Student: Which surface of the target, a cytochrome c domain-containing protein from Zetaproteobacteria, does this nanobody cover?

The target sequence: MKKMMQLGLVISTVLMGATVTYANDAAEGIDAAKLFKKKCAMCHAIDKNKTGPAVKGMNSDSEALRSAITNGQNRMPKFGEKFSAEEIDALVLYIQAQK

The starting nanobody: QVQLVESGGGPVEAGGSLRLSCAASGRTSDIYAMAWFRQAPGKEREFLSVLLWRAGATSIADSVKGRFTMSRDPAKITVYLQMNGLKPEDTAVYYCAASTSRYRNFLSFSDDDYDWGQGTQVTVSS

Tutor: A mostly helical face, where the target's nonpolar A90, L93 and A97 lie among polar S62 and Q96 and charged E63, R66, E86 and D89. Target loops add I30 and S60. Numbering is sequential along each chain, not by an antibody scheme. All structures and outcomes here come from computation rather than measurement.

Student: Each trial mutates the best nanobody so far, the parent. What does L52->V in CDR2 do?

Tutor: It ranks far lower. L52 rests against target D89 and L93, whereas the variant cannot be placed reliably. Shorter valine may fail to reach them.

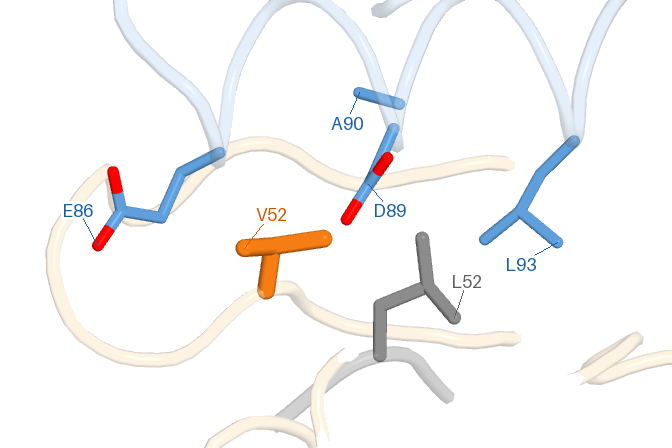
L52->V near target D89 and L93, with the old side chain gray, the new one orange and target residues blue. In every panel, a dashed line is a polar contact in that particular model; some don't hold up in repeat predictions, and the text doesn't count them.

Student: And N105->L in CDR3?

Tutor: That scores far below the parent. N105 hydrogen-bonds to the backbone of target S60 and lies against target Q96. Leucine's side chain cannot form that bond, which may explain why no dependable pose emerges.

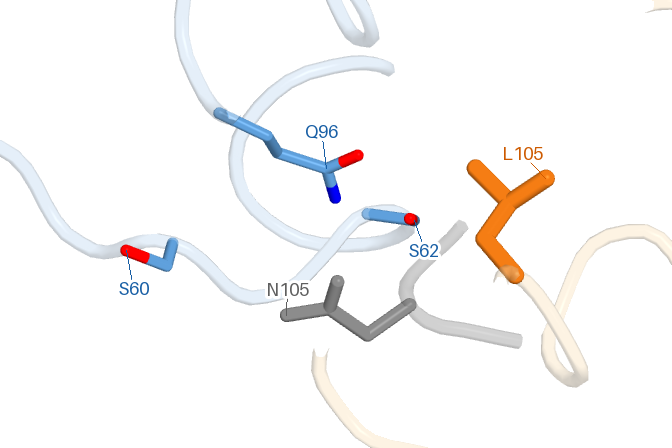
N105->L laid onto the parent's pose, beside target S60, S62 and Q96.

Student: What about its neighbor, F106->P?

Tutor: It ranks higher and becomes the parent. F106 touched target L93 and made a backbone hydrogen bond to target Q96; proline only grazes those and target S62. Binder Y32 also loses its hydrogen bond to target D89. The contacts don't explain the gain, though proline might stiffen CDR3 in a useful shape.

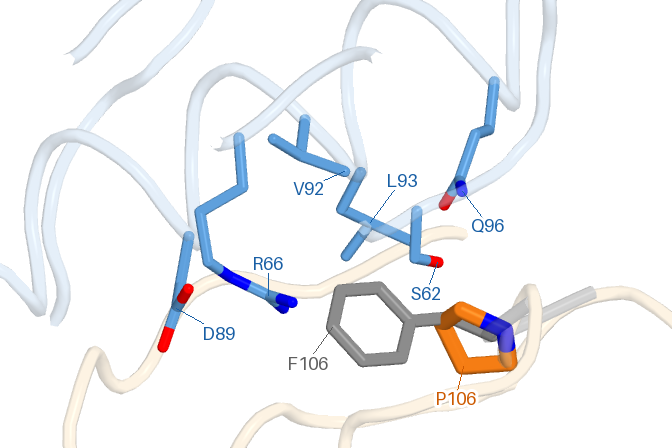
F106->P among target residues including S62, L93 and Q96.

Student: With proline in place, how does L107->F fare?

Tutor: It ranks far lower. This CDR3 leucine nestles against target L93, Q96 and A97, and the variant has no reliable pose. The larger ring may be hard to accommodate in this parent.

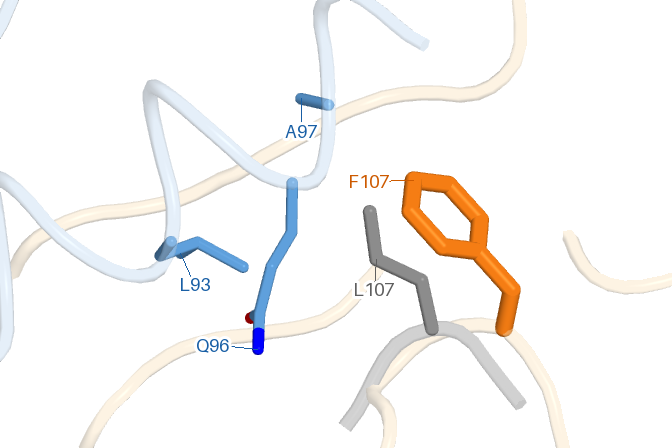
L107->F laid onto the parent's pose, near target L93, Q96 and A97.

Student: What comes of S59->M in CDR2?

Tutor: It scores about level, so serine stays. Methionine keeps the contact with target L93 and also reaches target A97, but the extra nonpolar contact brings no evident benefit.

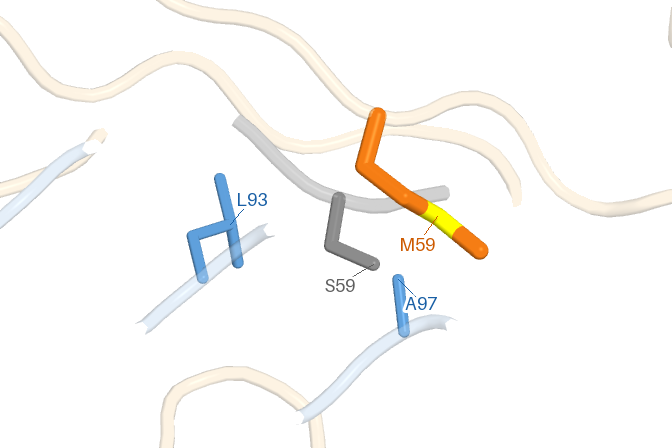
S59->M beside target L93 and A97.

Student: How about N105->T?

Tutor: It ranks lower. In this parent, N105 makes a backbone hydrogen bond to target S62 and leans on target Q96. Threonine merely brushes both, perhaps because its short, branched side chain fits differently.

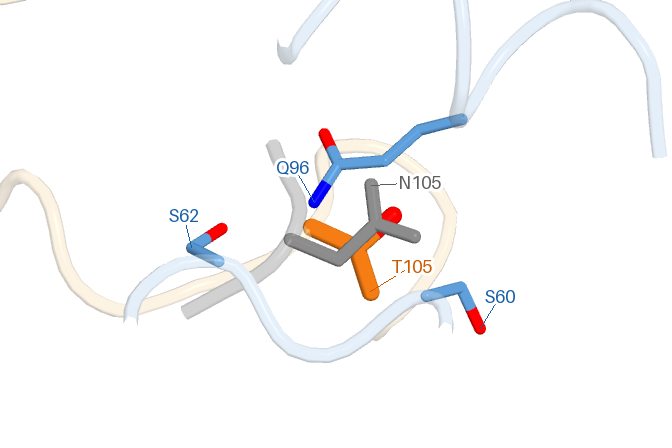
N105->T near target S60, S62 and Q96.

Student: And P106->S?

Tutor: Serine scores far below proline. Both skim target L93 and Q96, and only a faint touch on target S62 disappears. So large a drop for so little contact suggests that proline matters through loop shape.

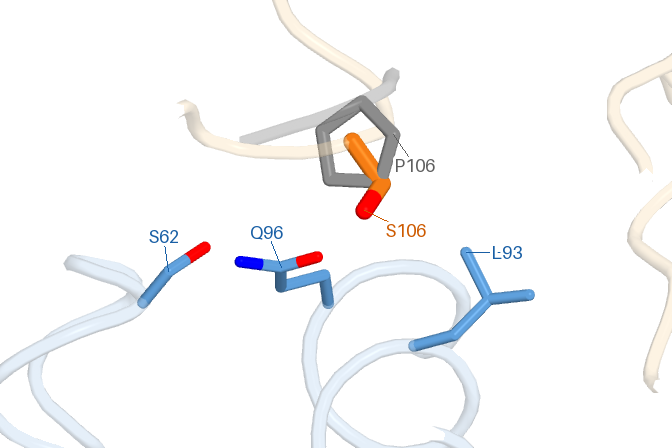
P106->S with target S62, L93 and Q96.

Student: What if CDR3 takes R102->N, Y103->F, N105->Q and L107->Y together?

Tutor: The set ranks far lower. R102 had a salt bridge to target D89, plus packing and a backbone hydrogen bond with target R66 despite their like charges; asparagine hardly reaches R66. Position 103 trades contact with target E63 for a backbone hydrogen bond to target S62, while binder R104 loses its own. Q105 holds no steady contact, and Y107 only grazes target Q96 and A97. No single mutation can take the blame.

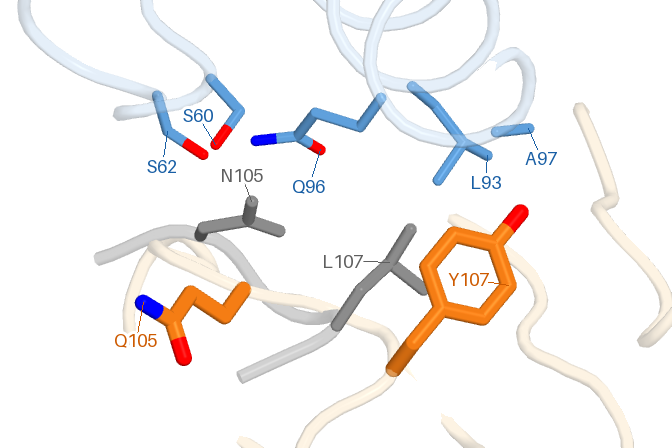
L107->Y and N105->Q near target S60, S62, L93, Q96 and A97.

Student: Back in CDR2, what does A55->S do?

Tutor: It scores far below the parent. A55 forms a backbone-to-backbone hydrogen bond with target I30 and sits against target E86. Serine touches I30 but has neither interaction, so its hydroxyl may disturb a close fit.

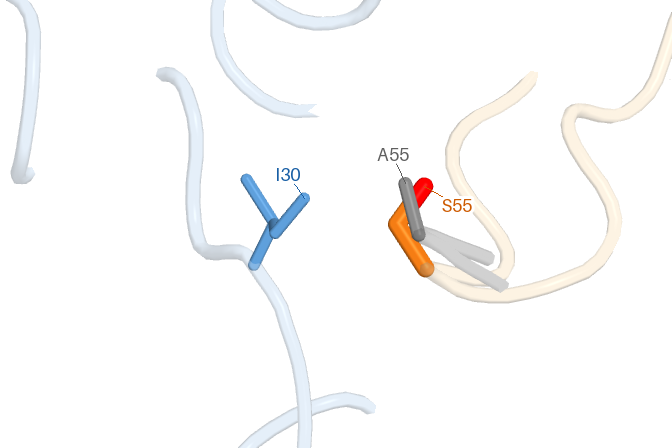
A55->S beside target I30, with the parent laid onto the new pose.

Student: And the charge reversal R104->D in CDR3?

Tutor: It ranks about the same, and arginine stays. Both make a backbone hydrogen bond to target S62, which may be why the charge matters little. Binder N105 gains a hydrogen bond to the backbone of target S60, without a clear payoff.

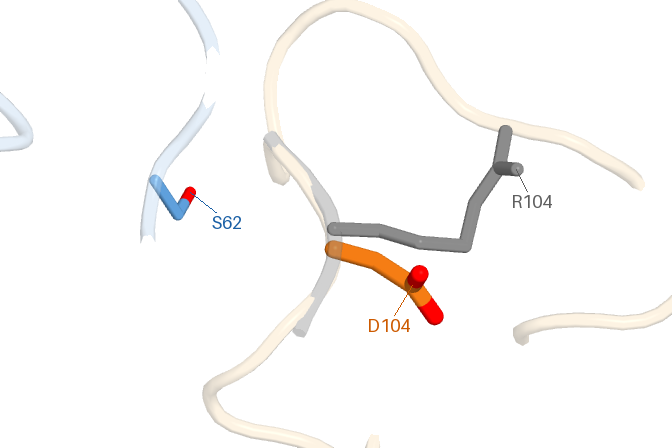
R104->D beside target S62.

Student: What about Y32->K in CDR1 with R54->A, A55->E and S59->L in CDR2?

Tutor: Together they rank far lower. In the parent, Y32 hydrogen-bonds to target R66 and rests on target D89, R54 brushes target E86, A55 pairs with target I30, and S59 meets target L93. The variant has no trustworthy pose. Glutamate near target E86 could be repelled, but this trial doesn't isolate that.

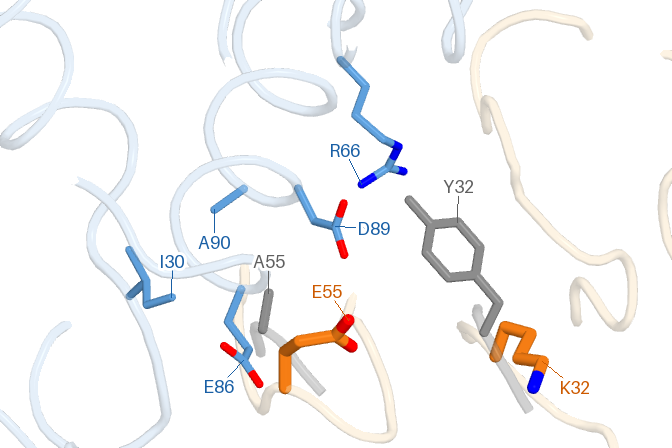
A55->E and Y32->K among target I30, R66, E86, D89 and A90.

Student: How does Y103->R in CDR3 do?

Tutor: It scores above the parent and is carried forward. Both side chains lie against target E63. A positive charge plausibly suits that acidic neighbor, although no salt bridge is predicted.

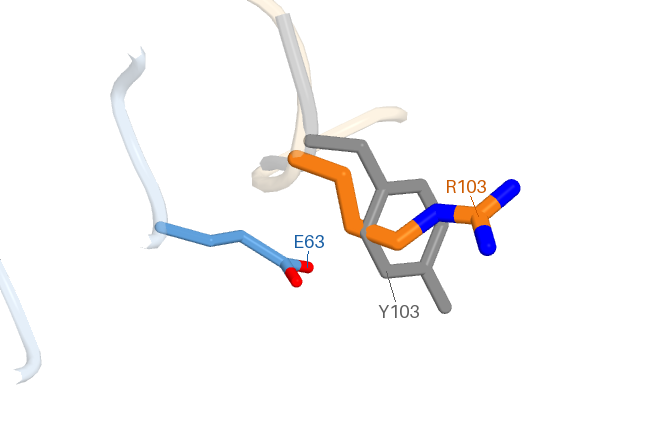
Y103->R beside target E63.

Student: Then R54->L, G56->S, R103->S and L107->E?

Tutor: That combination ranks far lower. L54 touches target E86 without arginine's salt bridge, and position 56 loses a light touch on target I30. S103 leaves target E63, E107 keeps only a trace of contact with target A97, and binder N105 comes off target Q96. Lost charge pairing and an acid at a nonpolar patch are plausible causes, inseparable here.

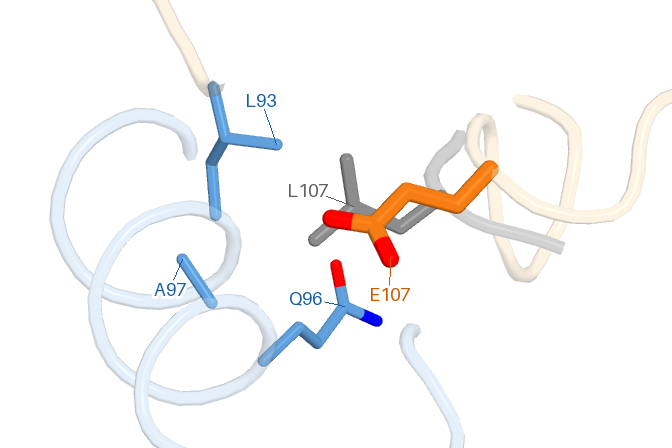
L107->E near target L93, Q96 and A97.

Student: What does L107->I do alone?

Tutor: It scores level with the parent, which keeps leucine. Isoleucine, similarly sized and nonpolar, covers the same target L93, Q96 and A97, though binder N105 loses its backbone hydrogen bond to target S62.

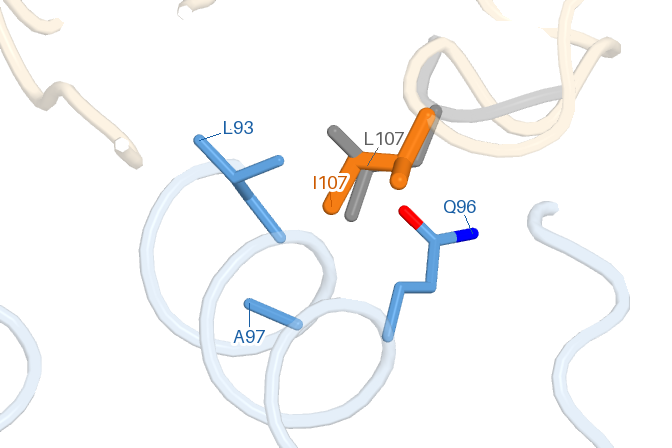
L107->I with target L93, Q96 and A97.

Student: And L107->F, now that the parent carries R103?

Tutor: Again it ranks far lower. The pose shifts, and the ring meets target S62 and Q96, leaving target L93 and A97. Binder R54 loses its salt bridge to target E86, and binder N105 its hold on target S62 and Q96. The added bulk seems to displace both loops.

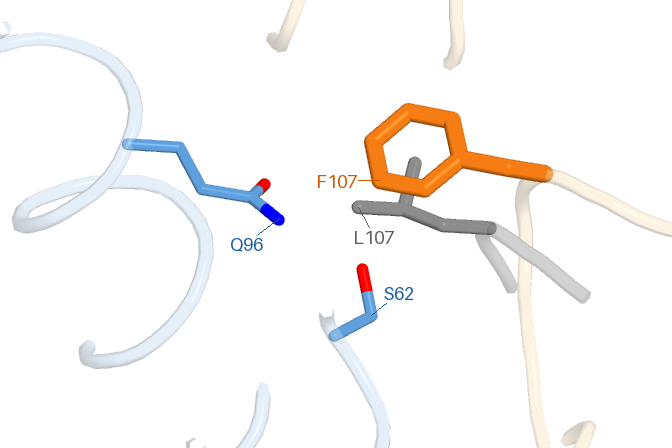
L107->F near target S62 and Q96, with the parent laid onto the new pose.

Student: What about D30->S and A33->L in CDR1, with L107->F and S110->T in CDR3?

Tutor: This ranks higher and becomes the parent. F107 now lies on target L93, Q96 and A97, as leucine did. Binder positions 30, 33 and 110 have no steady target contact before or after. They may reshape the loops so that the ring fits, but the gain belongs to the set.

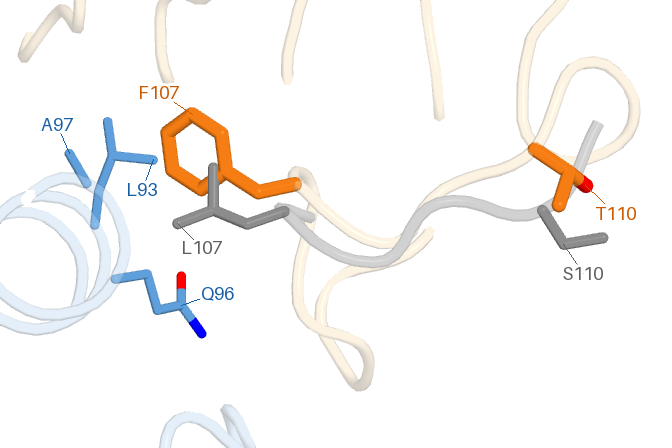
L107->F and S110->T with target L93, Q96 and A97.

Student: Which design is best overall?

Tutor: That one, carrying D30->S, A33->L, Y103->R, F106->P, L107->F and S110->T. It ranks far above the start, with a confidently predicted interface that includes framework T69 against target Y22.

Its sequence: QVQLVESGGGPVEAGGSLRLSCAASGRTSSIYLMAWFRQAPGKEREFLSVLLWRAGATSIADSVKGRFTMSRDPAKITVYLQMNGLKPEDTAVYYCAASTSRRRNPFSFTDDDYDWGQGTQVTVSS

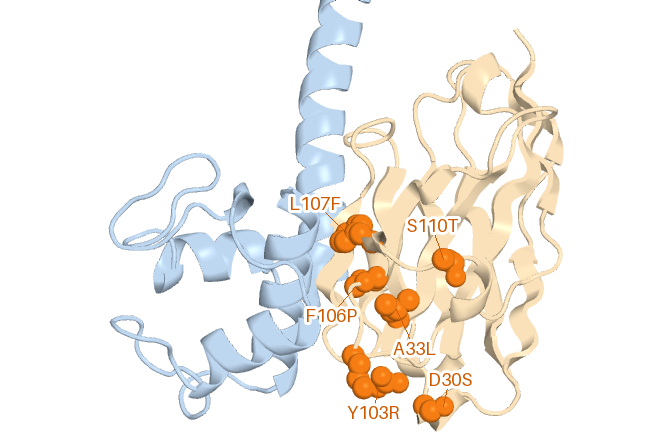
The final complex, with the target pale blue, the binder pale orange and side chains that differ from the start as orange spheres.

Student: So what does this target want from a binder?

Tutor: The predictions favor nonpolar cover around target L93, from binder V50, L52 and position 107. Leucine or isoleucine suits 107, while phenylalanine succeeds only alongside the mutations at 30, 33 and 110. Around that patch, binder R54 and R102 form salt bridges with target E86 and D89, and binder Y32 hydrogen-bonds to D89. Small A55 on the binder pairs with the backbone of target I30, and binder N105 engages target S60, S62 and Q96. In CDR3, proline is favored at 106 and arginine at 103, though neither is a main contact in the final model. Binder positions 59 and 104 tolerate methionine and aspartate, respectively.

The predictions argue against valine at binder position 52, serine at 55 or 106, leucine or threonine at 105, and phenylalanine introduced alone at 107.